A proline in an exposed loop marks one side of this site on the Emalynvirus tail terminator, beside a helix bearing leucines and small residues. The binder is an antibody Fv with a heavy chain (HC) and a light chain (LC), numbered sequentially along each chain. All structures and binding effects here come from prediction, not laboratory measurement.

Target: MIGLLRELNPGLSVSQDRPKSRPQSFIVVDLVGGSEDVTGTLTEPVFAIQCYATNTGDAESLCGLVLAQCKSSQFTLHGDVQFRGWRTESIPYPFPDPLVADRRRWQFTGAFGISNRKKG

Starting design: VH: QVQLVQSGAEVKKPGSSVKVSCKASGGTISNYYISWVRQAPGQGLEWMGGIIPSGDYENYAQKFQGRVTITADESTSTAYMELSSLRSEDTAVYYCARGRRGSIILRFWGQGTLVTVSS VL: DIQMTQSPSSLSASVGDRVTITCRASQSIESSLNWYQQKPGKAPKLLIYAASRLQSGVPSRFSGSGSGTDFTLTISSLQPEDFATYYCQQIYNLSFTFGQGTKVEIK

What happens with HC N31Y and LC E30F, where N31 rests on the target's S72 and E30 on its P23? Predicted binding is sharply reduced. No reliable pose emerges, so neither aromatic ring can be blamed individually.

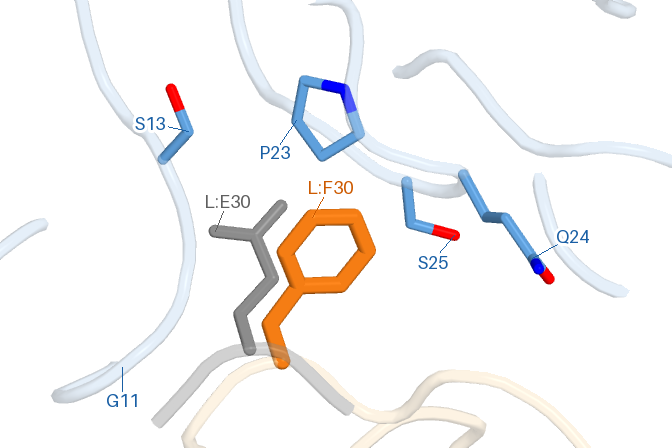
LC E30F near target G11, S13 and P23, with the old side chain gray, the new one orange and target residues blue. Each close-up shows one of several predicted models, with close polar atoms joined by dashes; the text follows the consensus of the predictions, so the two can differ.

How do HC G55H and LC E30S fare, with G55 grazing the target's A68 and K71, and E30 against its P23? The modelled interaction gets much weaker, with no dependable pose. Histidine may need room that glycine does not.

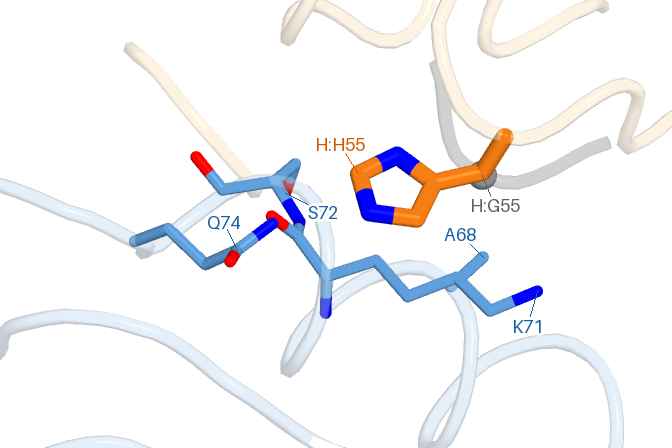
HC G55H, overlaid on the earlier pose, near target A68, K71 and S72.

What about HC Y57F/I105T, when Y57 lies on the target's G64, L65 and A68, and I105 on its P10? Predicted binding is improved, and this becomes the running best. F57 keeps those helix contacts, while T105 only brushes P10. This nonpolar patch may not need tyrosine's hydroxyl, though either edit could supply the gain.

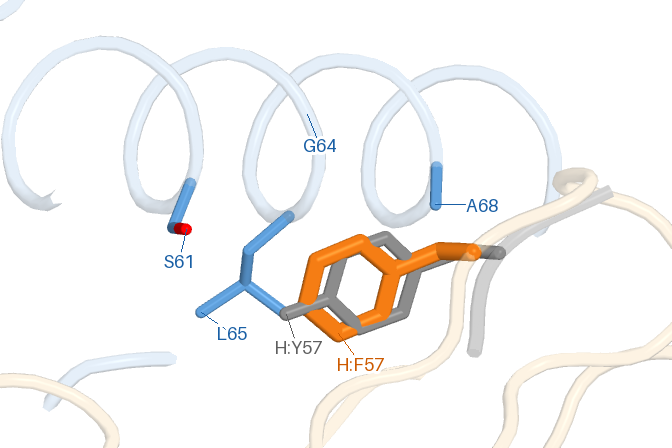
HC Y57F near target G64, L65 and A68.

What follows LC E30R/S32F? In the running best, E30 touches the target's P23 and hydrogen-bonds to its S13 backbone, while S32 bonds to the backbone of P10, G11 and L12. Predicted binding is greatly reduced, and the pose becomes uncertain. Phenylalanine cannot make serine's side-chain bonds and may crowd the loop.

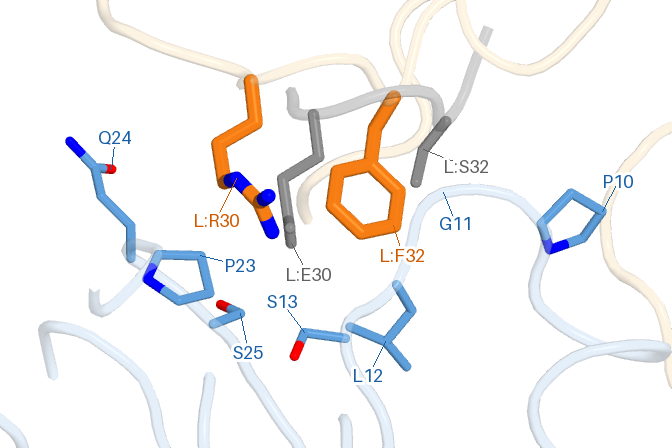
LC E30R/S32F near target P10, G11, L12, S13 and P23.

And LC E30F/S32M, replacing the same partners of the target's P10–S13 loop and P23? The modelled interaction again gets far weaker, without a trustworthy pose. Both side chains lose their polar groups, which probably suits exposed backbone poorly.

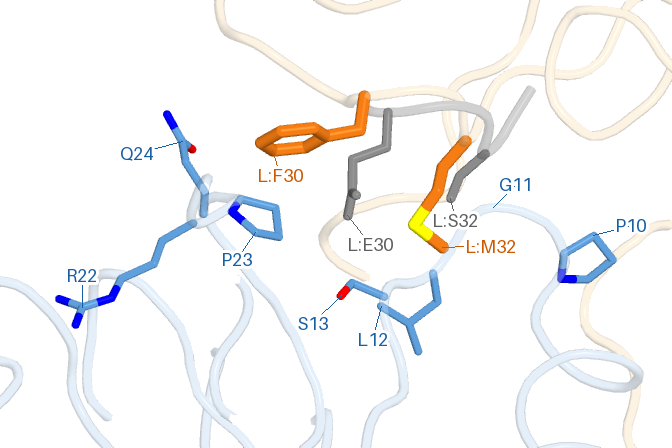
LC E30F/S32M near target P10, G11, L12, S13 and P23.

Where does HC G55D/R101V lead? G55 skims the target's A68 and K71; R101, in the third HC loop, lies against S72 and T76 and hydrogen-bonds to the S72 and Q74 backbone. Predicted binding is strongly reduced, and no pose is convincing. Valine lacks arginine's reach and hydrogen-bond donors, though D55 may also interfere.

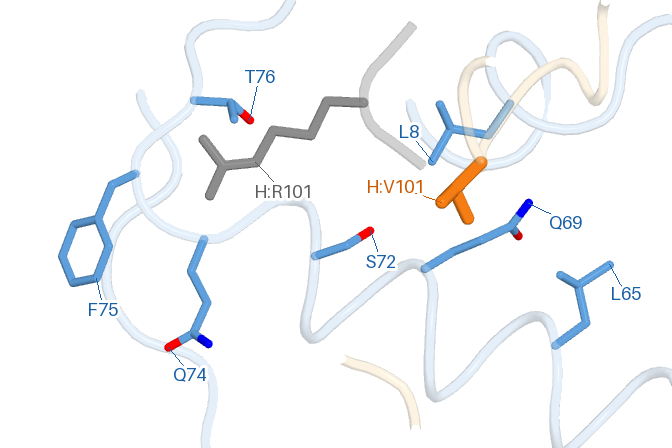
HC R101V, overlaid on the earlier pose, near target S72, Q74 and T76.

What does HC F57Y/G102W do, given that F57 covers the target's G64, L65 and A68, and G102's backbone bonds to its Q69? The modelled interaction gets much weaker, leaving the pose unresolved. The starting design accommodates Y57, so tryptophan's bulk at 102 is the likelier cause.

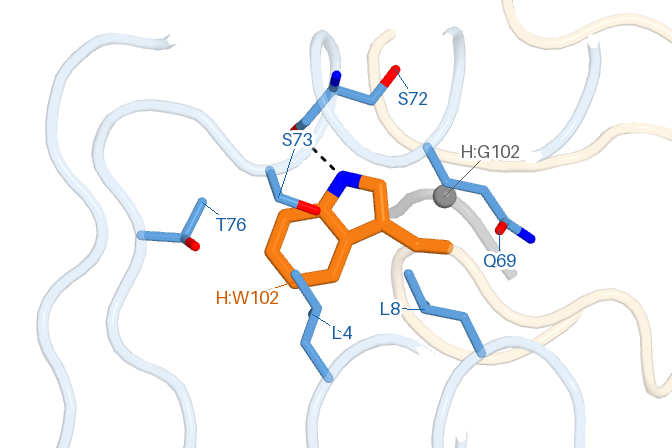
HC G102W near target L8, Q69 and S72.

How does the design respond to HC I52M and LC N93G, where I52 touches the target's A68 and N93 grazes its D58? The modelled interaction gets stronger, and both edits join the running best. M52 reaches Q69 as well as A68, while G93 has no lasting contact. LC Q27 settles against target Q24, and HC F57 leaves A68. Flexible methionine may follow the helix better, but its contribution is not isolated.

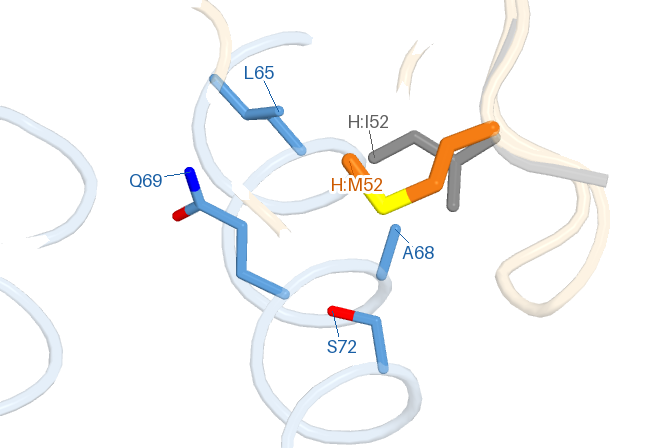
HC I52M near target A68 and Q69.

What comes of HC F57H and LC Y92L? F57 sits on the target's G64 and L65; Y92, in the third LC loop, contacts L12 and S25 and bonds to the Q24 and S25 backbone. Predicted binding is markedly reduced. H57 keeps its neighbours, adds S61 and bonds to the L65 backbone. L92 touches Q24 and S25 without hydrogen bonds, and LC E30 loses a bond to target S13. New HC contacts with target L8 apparently cannot offset this loosening.

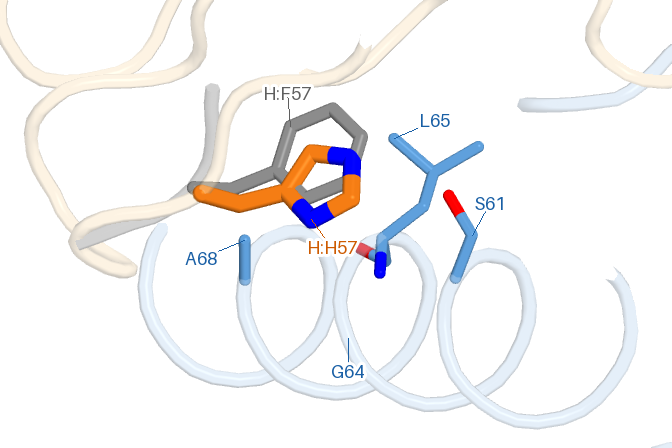
HC F57H near target S61, G64 and L65.

What if HC G55F accompanies LC Y92F, with G55 just reaching the target's A68 and K71, and Y92 bonded to its Q24 and S25 backbone? The modelled interaction gets far weaker, and no credible pose remains. Both missing hydroxyl and added bulk could matter; every replacement of G55 so far accompanies a lost pose.

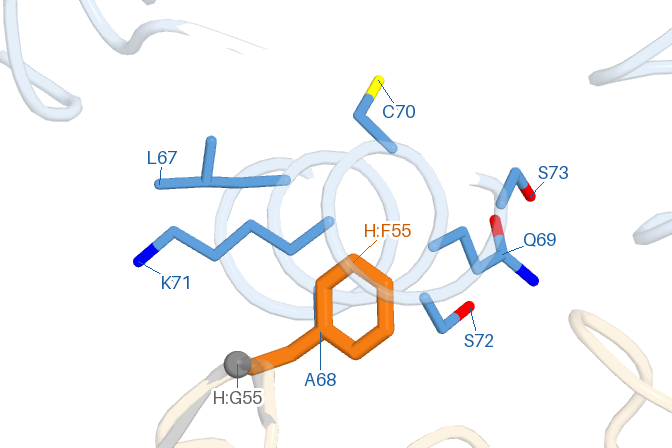
HC G55F, overlaid on the earlier pose, near target A68, K71 and S72.

What is the effect of HC S54Y and LC Y49H, when S54 lightly touches the target's A68, K71 and S72, and framework Y49 its P10? Predicted binding is essentially unchanged, so neither is kept. Y54 leans on K71 and bonds to Q74, H49 meets P10, and LC S32 gains a bond to the P10 backbone. These added contacts do not explain the flat result.

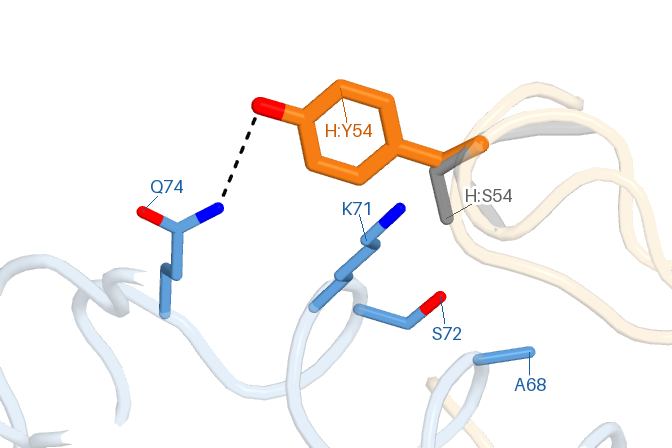
HC S54Y near target K71 and Q74.

How about HC I104A and LC S32T, where I104 rests on the target's L65 and S32 now only skirts its P10, G11 and L12? Predicted binding is heavily reduced. A104 loses steady contact, while T32 presses on G11 and L12. HC M52, S54 and G55 engage target S72, but HC R101 loses its backbone bonds to S72 and Q74. A missing hydrophobic support or a crowded loop may shift the antibody.

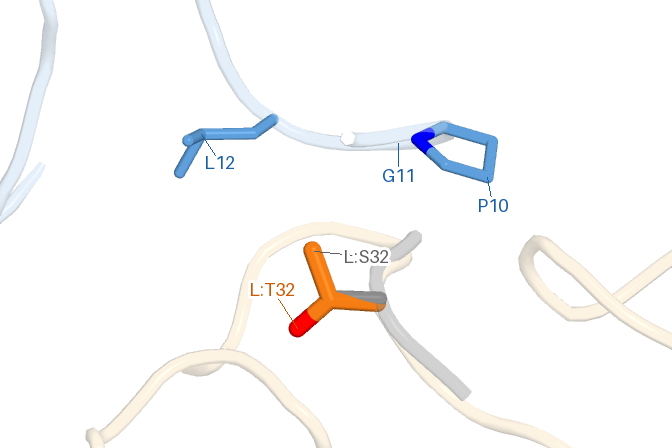
LC S32T near target P10, G11 and L12.

What results from HC N31Y and LC A50H, with N31 against the target's S72 and A50 against its P10? The modelled interaction stays about level, and the running best stands. Y31 adds K71 and bonds to S72 through its own backbone; H50 keeps P10 and bonds to the G11 backbone. HC S54 and LC S32 gain bonds, while LC Q27 loses packing on target Q24. Y31 seems tolerable, casting suspicion on LC F30 in the first step.

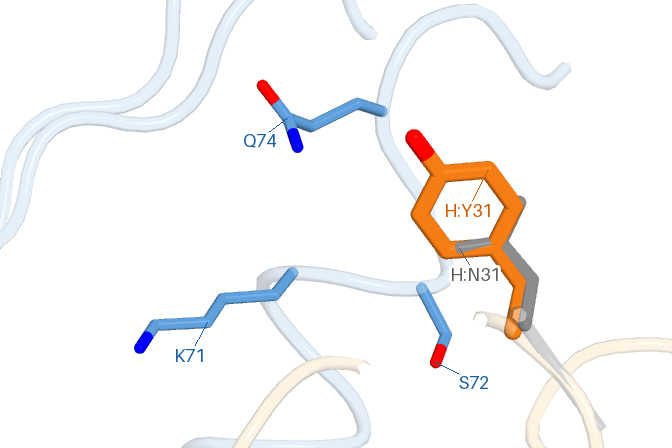
HC N31Y near target K71 and S72.

What changes with HC F57Y and LC L94F, where F57 covers the target's G64 and L65, and L94 nestles among its S61, L62 and L65? The modelled interaction gets weaker. Y57 adds A68, but F94 retains only S61. A rigid ring probably fits the target's leucines less well, though the restored hydroxyl may also cost something.

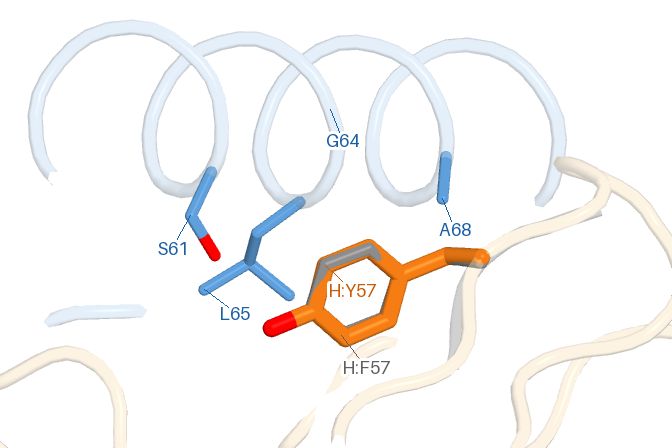
HC F57Y near target G64, L65 and A68.

How do HC F57W and LC E30R turn out, with F57 on the target's G64 and L65, and E30 bonded to its S13 and touching P23? Predicted binding is improved, and both are kept. W57 preserves the packing and bonds to S61's side chain and backbone. R30 lies along G11, S13 and P23, bonding to the G11 backbone. HC S54 and LC S32 gain bonds to target backbone, while LC Y92 loses its Q24 bond and LC Q27 its Q24 packing. Both new residues combine broad surfaces with hydrogen-bond donors, so either may help. R30's acceptance here points to S32F as the earlier problem.

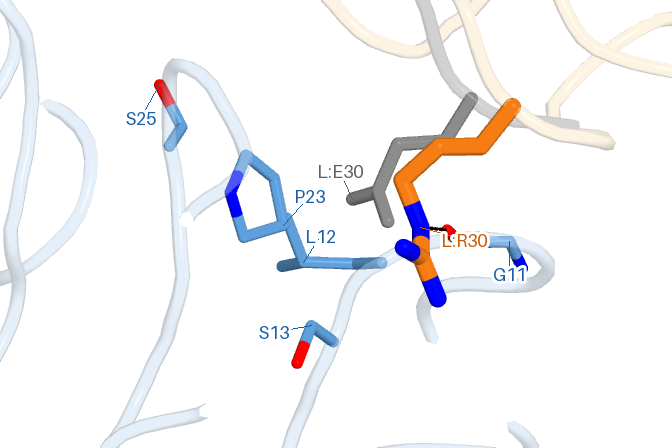
LC E30R near target G11, S13 and P23.

The overall best carries HC I52M/Y57W/I105T and LC E30R/N93G. Its predicted binding is much improved over the start, with a confidently modelled interface.

Final design: VH: QVQLVQSGAEVKKPGSSVKVSCKASGGTISNYYISWVRQAPGQGLEWMGGIMPSGDWENYAQKFQGRVTITADESTSTAYMELSSLRSEDTAVYYCARGRRGSITLRFWGQGTLVTVSS VL: DIQMTQSPSSLSASVGDRVTITCRASQSIRSSLNWYQQKPGKAPKLLIYAASRLQSGVPSRFSGSGSGTDFTLTISSLQPEDFATYYCQQIYGLSFTFGQGTKVEIK

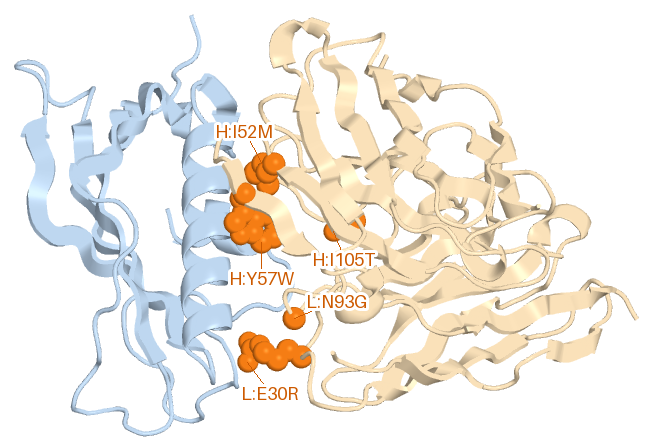
The final complex, with the target pale blue, the binder pale orange and side chains differing from the start as orange spheres.

So what does this target want? Along its S61–Q69 helix, the predictions favor a large aromatic at HC 57, best as tryptophan bonding to S61, with methionine at HC 52 and leucine at LC 94. They favor keeping HC R101 for the target's S72 and Q74 backbone, and HC G102 beside its Q69. The target's loops suit hydrogen-bonding partners: LC R30 at G11, small LC S32 at P10, LC Q27 at Q24 and LC Y92 at S25.

Avoid enlarging HC G55, HC G102 or LC S32, shortening HC R101 or I104, removing LC Y92's hydroxyl, or putting phenylalanine at LC 30 or 94. Extra contacts from HC 31 and 54 or LC 49 and 50 bring no clear predicted gain. Because the edits come in pairs, each single-position preference remains an inference.